The target is a LysM peptidoglycan-binding domain-containing protein from Actinomycetota.

Target sequence: MSLLRKPLATLVVAGALVFSGPAPAGAKAATGCAKTYTAVPNDSWNRIATKVKVKMSLLLQVNKATASTLLLIGDVICLPKSAVTKAPATSGLKLKAPAKRYSVKQSTAIIREIWPDKLENRAIALATRESHMNAAAWNSCCVGLFQINWQSHKSWLVGIGITSAQQLLDARVNAKAGYAIYKRSNGWGAWN

Starting minibinder: DDYEKQAEKAAKEIKKKYPQFDEAEYVFVQDDDDPDTYYAYVFLILTDENGAESIQVEKLELKN

A model of the two together, with the target as the first chain:
């Protein structure tokens, strides 16, 4: 009687639906703002307010938002006039579109090729968290598959042939640099 | 059945739930801390006119 026992293996959704909740609220158009800020991974209203040295309540007010308003990567938000942007070294990275683009499958294969077998699964999970496996992703600090912080690492990356942040938009270059950071840090601490 | 077939099937089903994306890709990995646990990542991909990709990720545990 149990010959009809089962169709396929049951797909169990991990309880961490933090990322895949309801459709994201649309990014607001930042028209008429004196200053703007583009949200990056791990930002929150509080973290942004701290970065630019304003009260969170004022930041929320100028964006007509509440503490519960969804903040998505890439959202452009208004900053109050009082927001402190960094002094002379405050220009974030300005990169061009990469000459070569990589699919998720290609980037995954590159990580498996470059990273040691015992580390590759965790490296894939890390790149998925950091860039969604998008080799072309970058923001004001951080570049590519592993979201490598250029300012933190440029002084020694030049010694292994990586002389510009733009080069880190190449999936192979980024995976090599990511593994070099892992070795230099004796672990995953650079991505905590 | 095998983990890759499960991940591929999940990618097809998840893609149906999000028709606004052009395609879905997948990988599967063993959990770093538990060797008996495997996950799939499903990548929902939307490509604009200039070739820039927007990617949404779904994570699920696979069964043996």
């Amino acid at each position: 009687m149990s010959l009809l026992r089962k169709p396929l293996a049951t797909l169990v959704v991990a309880g961490a639906l933090v990322f895949s909740g309801p459709a994201p609220a649309g990014a607001k158009a930042a028209t008429g703002c004196a200053k703007t800020y583009t949200a990056v991974p791990n930002d929150s209203w509080n973290r942004i307010a701290t970065k630019v040295k304003v009260k969170m309540s004022l930041l929320l007010q100028v964006n007509k938002a509440t503490a519960s308003t969804l903040l998505l990567i890439g959202d452009v938000i208004c900053l109050p006039k009082s927001a402190v942007t960094k002094a002379p070294a405050t220009s974030g990275l300005k990169l061009k579109a990469p000459a070569k683009r990589y699919s998720v499958k290609q980037s995954t294969a590159i990580i498996r090729e470059i990273w040691p077998d015992k580390l590759e699964n965790r490296a894939i999970a890390l790149a998925t968290r950091e860039s969604h496996m998008n080799a072309a992703a970058w923001n004001s600090c951080c570049v590519g598959l592993f979201q490598i912080n250029w300012q933190s690492h440029k002084s020694w990356l030049v010694g292994i042939g990586i002389t510009s942040a733009q080069q880190l938009l190449d999936a192979r270059v980024n995976a090599k640099a990511g593994y070099a950071i892992y070795k230099r840090s004796n672990g995953w601490g650079a991505w905590n | 059945d095998d983990y890759e077939k499960q991940a591929e099937k999940a990618a097809k089903e998840i893609k149906k739930k999000y028709p606004q994306f052009d395609e879905a890709e997948y990988v599967f990995v063993q959990d770093d801390d538990d060797p008996d646990t495997y996950y799939a990542y499903v990548f929902l991909i939307l490509t604009d006119e200039n070739g820039a990709e927007s990617i949404q990720v779904e994570k699920l545990e696979l069964k043996n």

All structures here are modelled, and every effect on binding is a prediction, not a measurement.

## Round 1

Is the A10W and Q56N version a better binder than the start? No, it is predicted to be poorer. Binder position 10, in the helix, has no lasting target contact either way. The shorter Asn56 brushes target His132, as glutamine did, and now Ile73. The binder shifts, but such faint contacts hardly explain the loss.

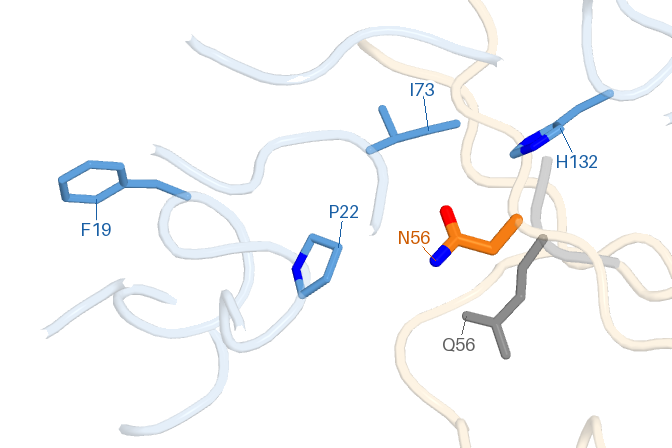
Q56N near target Ile73 and His132, with the old side chain gray, the new one orange and target residues blue. Here and below, any dashes link polar atoms that lie close in one sampled model; the text goes by what most predictions agree on, which may be fewer bonds.

## Round 2

What is your verdict on I55L with K59R: help, hindrance or neither? A large predicted hindrance, leaving no reliable binding arrangement. Binder Ile55, in strand 3, lay against target His132 and Asn134, its backbone hydrogen-bonded to His132, while binder Lys59 had no steady partner. Isoleucine's branching near the backbone may suit this strand better than leucine's shape.

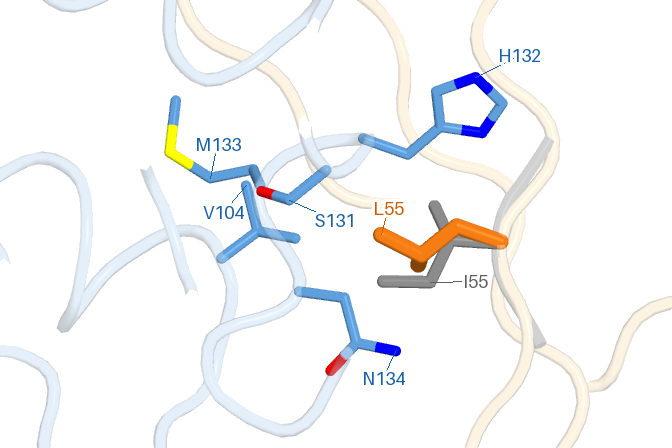
I55L, overlaid on the earlier pose, near target His132, Met133 and Asn134.

## Round 3

Up, down or flat: binding after Q6V and E53D? Far down in the prediction, with no convincing placement. Binder Gln6 had no regular contact, and Glu53 bonded to target Asn134 through its backbone. Aspartate has that backbone too, so the contacts offer no clear cause.

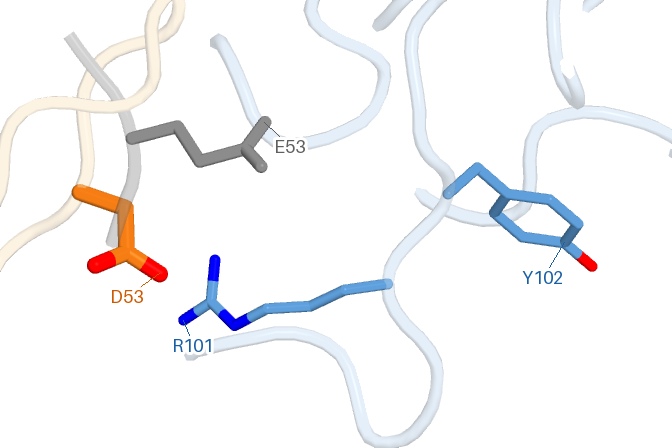
E53D, overlaid on the earlier pose, near target Arg101 and Tyr102.

## Round 4

Do Y18R and E25Y make a better binder? No, a far poorer one is predicted, its position uncertain. Binder Tyr18 had no steady contact, but Glu25, in strand 1, rested on target Val104 and hydrogen-bonded to the backbone of Lys105. A carboxylate suits backbone NH groups, and a bulky ring probably cannot stand in for it.

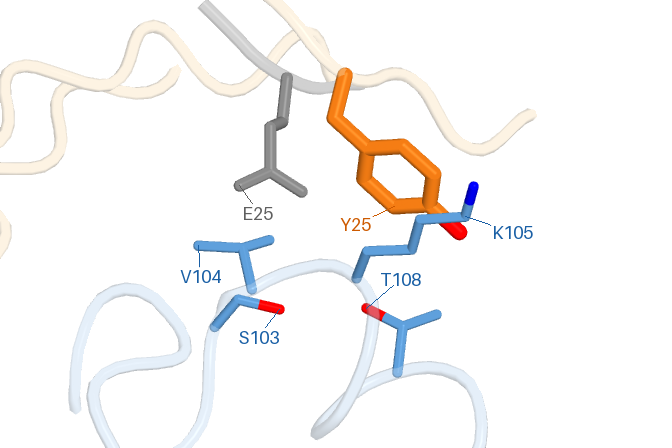
E25Y beside target Ser103, Val104 and Lys105.

## Round 5

Would you call Q6Y with D32Q a help, a hindrance or neither? A severe hindrance in the model, which cannot place the binder reliably. Binder Asp32, in a loop, formed a salt bridge with target Arg122 that neutral glutamine cannot make. That may matter, though replacing binder Gln6, off the interface, could also contribute.

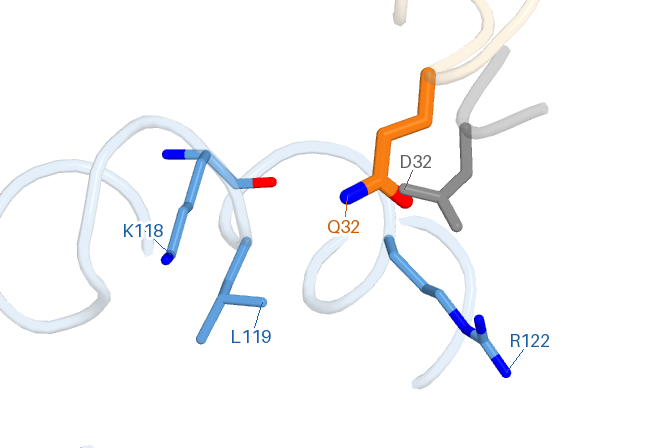
D32Q, overlaid on the earlier pose, near target Lys118 and Arg122.

## Round 6

Does binding rise, fall or hold after D32E and V57A? It is predicted to fall. The binder shifts, though its Glu32 preserves the salt bridge to target Arg122. Binder Val57 covered target Thr128 and His132, whereas alanine reaches only His132, so thinner packing is a plausible cause.

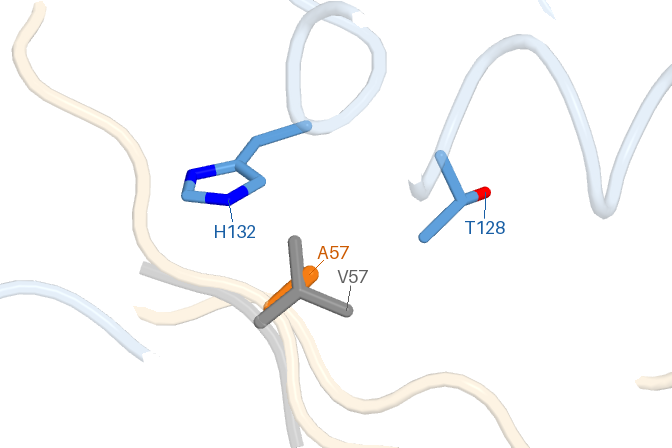
V57A near target Thr128 and His132, with the old binder superposed on the new pose.

## Round 7

Is the I14L and E58I version the better binder? Yes, by prediction, and it becomes the best design so far. Binder position 14 stays off the interface. Where binder Glu58 had no steady partner, Ile58 meets target Leu70, a nonpolar pairing that may explain the gain. As the binder shifts, its Ile55 gains a backbone hydrogen bond to target Asn42, and its Gly51 loses one to target Arg101.

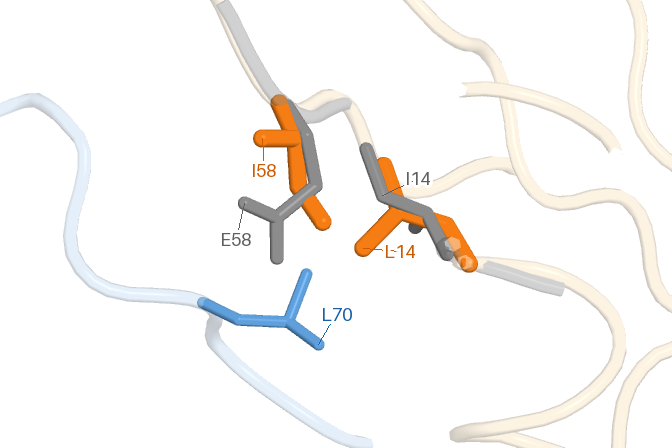
E58I and I14L with target Leu70, the old binder superposed on the new pose.

## Round 8

Do I45A and E53D help, hinder or do neither? They hinder predicted binding. Binder Ile45 grazed target Val104, and binder Glu53 made a backbone bond to target Asn134. Neither replacement holds a contact, and the binder sits differently. Aspartate's poor fit to strands may contribute, both here and in round 3.

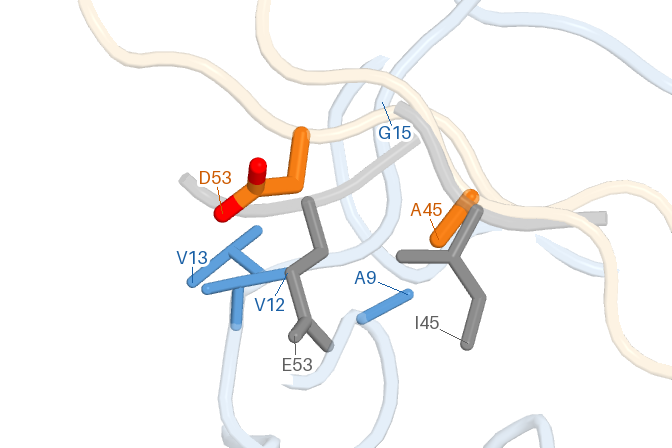
E53D and I45A with target Val12 and Val13, the old binder superposed on the new pose.

## Round 9

Up, down or flat after E25F and A52D? Predicted binding is far down, with no dependable pose. Binder Ala52 only skimmed target Arg101. Phenylalanine cannot reproduce the bond from binder Glu25 to the backbone of target Lys105, which seems the likelier problem.

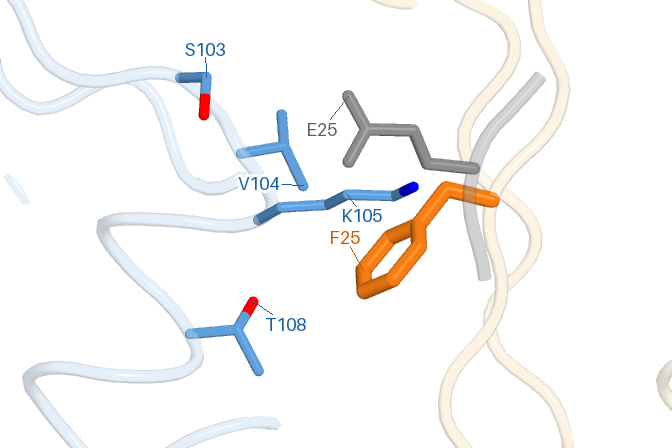
E25F beside target Val104, Lys105 and Thr108.

## Round 10

Do G51V and A52Y beat the best design so far? No, they are predicted to bind far more poorly. Both original binder residues lightly touched target Arg101. Val51 now presses on target Ala97 and Arg101, while Tyr52 grazes target Asn42 and Ala136. But the shifted binder loses backbone bonds from Glu53 to target Asn134 and Ile55 to target Asn42, suggesting that the added bulk displaces strand 3.

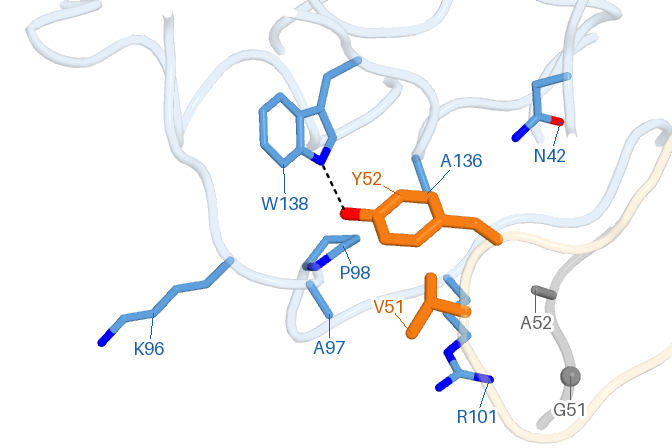
A52Y and G51V near target Asn42, Ala97, Arg101 and Ala136.

## Round 11

What is your verdict on P19Y with Q30R? A predicted help, and both mutations carry forward. Binder position 19 still has no steady contact, and Arg30 brushes target Asn121 as glutamine did. The binder shifts and its Ile55 loses the bond to target Asn42, so the contacts leave this gain unexplained.

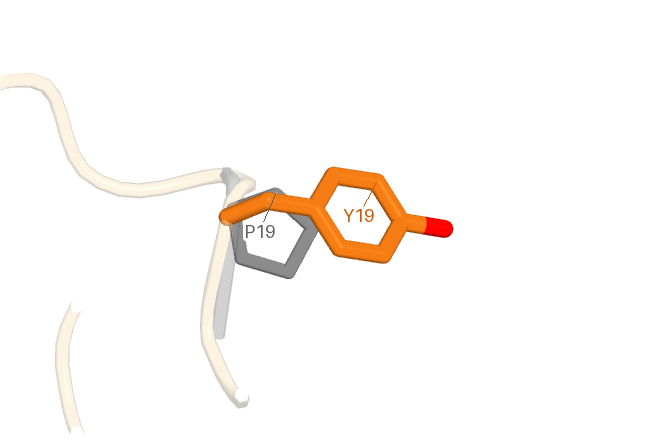
P19Y, the old binder superposed on the new pose, with no target residue near enough to draw.

## Round 12

Which way does binding go after F43Y and E53R? Up, in the prediction, and both are kept. Binder Tyr43, in strand 2, retains phenylalanine's seat among target Val104, Thr128, His132 and Met133, adding a hydrogen bond to Thr128. Binder position 53 trades its backbone bond to target Asn134 for a bond to the backbone of target Tyr102. With the accompanying shift, binder Glu25 also bonds to the backbone of target Val104, and binder Ser54 meets target Ile73. Either new hydrogen-bond donor could drive the gain.

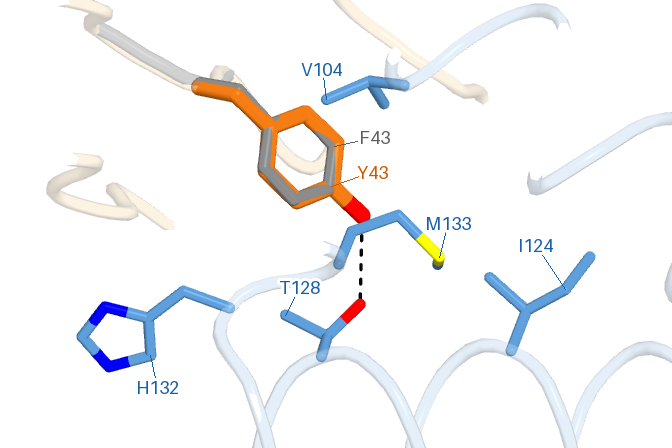
F43Y among target Val104, Thr128, His132 and Met133, the old binder superposed on the new pose.

## Round 13

Is the Y18N and E25R version any better? No, it is predicted to be far poorer, without a trustworthy pose. Binder Tyr18 had by now come to rest on target Leu70, so losing its ring may hurt. Arginine at binder position 25 also reverses the charge facing the backbone of target Val104 and Lys105.

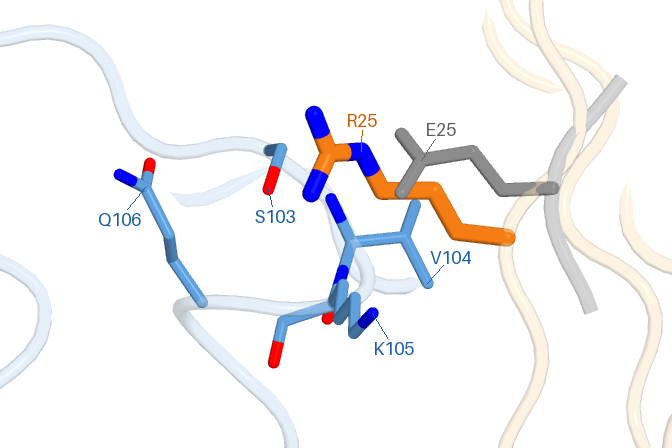
E25R, overlaid on the earlier pose, near target Val104 and Lys105.

## Round 14

Help, hindrance or neither: Y19M with L46W? A predicted hindrance. Binder position 19 remains unengaged, while Trp46 leans on target Ile73, which leucine only grazed. In the shifted binder, Glu25 meets target Ser103 and Gln56 bonds to the backbone of target Asp43. These added contacts do not account for the decline.

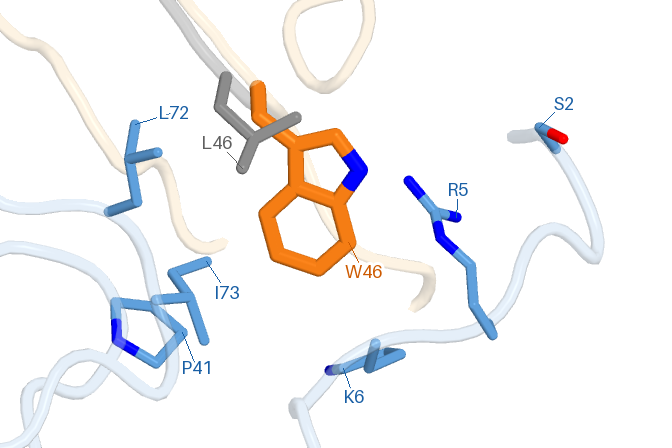
L46W near target Pro41, Leu72 and Ile73.

## Round 15

Up, down or flat after E25A and S54A? Predicted binding goes down. Despite a shift, binder Ala54 keeps serine's contact with target Ile73. Binder Ala25 still touches target Val104, but the bonds to the Val104 and Lys105 backbone disappear, suggesting that packing alone falls short here.

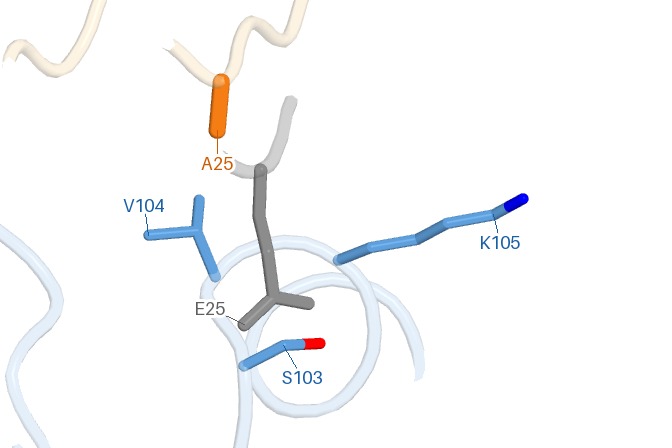
E25A beside target Ser103, Val104 and Lys105.

## Round 16

Do F21L and A52M give a better binder? No, a much poorer one is predicted, with no settled placement. Binder Phe21, in a loop, lay against target Leu72, and binder Ala52 skimmed target Arg101. Losing the broad ring may hurt, as may crowding at binder position 52.

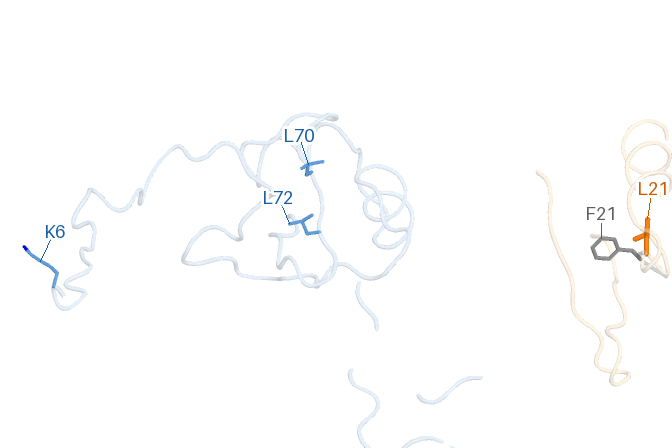
F21L near target Lys6, Leu70 and Leu72.

## Round 17

How would you judge I45F with Q56I? A large predicted hindrance. Binder Phe45 sits more fully on target Val104 than isoleucine did. But binder Gln56 lay against target Leu70 and bonded to the backbone of Leu71, whereas nonpolar Ile56 merely grazes target Leu11. Although the shifted binder's Glu25 reaches target Ser103, its Tyr18, Gly51 and Arg53 lose their holds on target Leu70, Arg101 and Tyr102, respectively. Those losses probably outweigh the new packing.

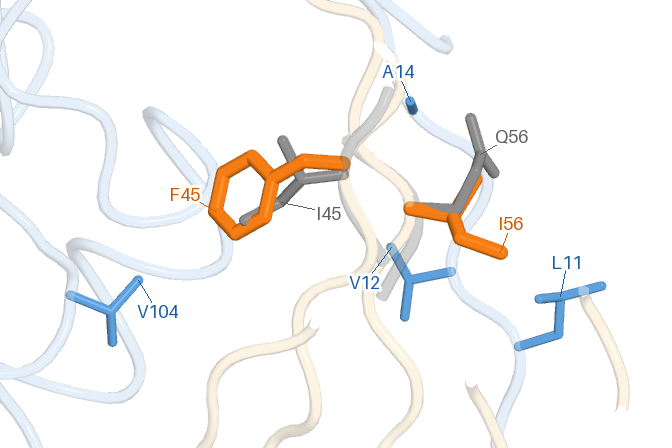
Q56I and I45F with target Leu11 and Val104, the old binder superposed on the new pose.

## What the predictions favor

The best design overall comes from round 12. It carries I14L, P19Y, Q30R, F43Y, E53R and E58I, and is predicted to bind far better than the start, with a confidently modelled interface.

Final sequence: DDYEKQAEKAAKELKKKYYQFDEAEYVFVRDDDDPDTYYAYVYLILTDENGARSIQVIKLELKN

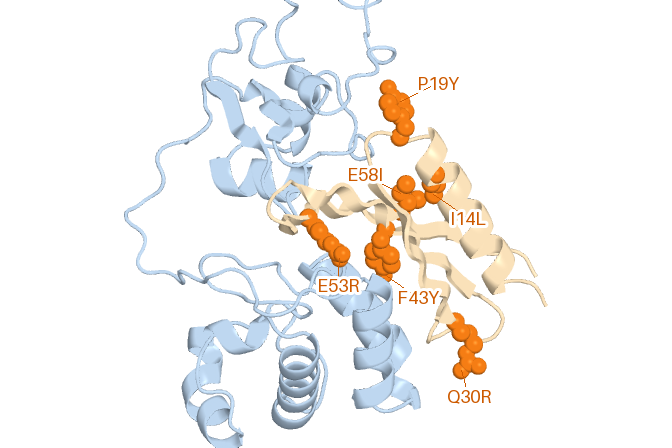
The final complex, with the target pale blue, the binder pale orange and side chains changed from the start as orange spheres.

So what does this target want? Since mutations came in pairs, single-position preferences are inferences. The predictions most consistently favor glutamate at binder position 25, accepting hydrogen bonds from the backbone of target Val104 and Lys105. Around target Thr128 and His132, they favor the binder's aromatic Tyr41 and Tyr43 and branched Ile55 and Val57. Binder Val27 and Val29, never varied, add nonpolar packing against the target's helices.

Elsewhere on the binder, they favor rings at 18 and 21 for target Leu70 and Leu72, and an acid at 32 near target Arg122, although the final model shows packing there without the salt bridge. Long polar side chains at binder positions 53 and 56 reach the target backbone. The predictions argue against replacing binder Glu25, putting aspartate at 53, or enlarging Gly51 and Ala52.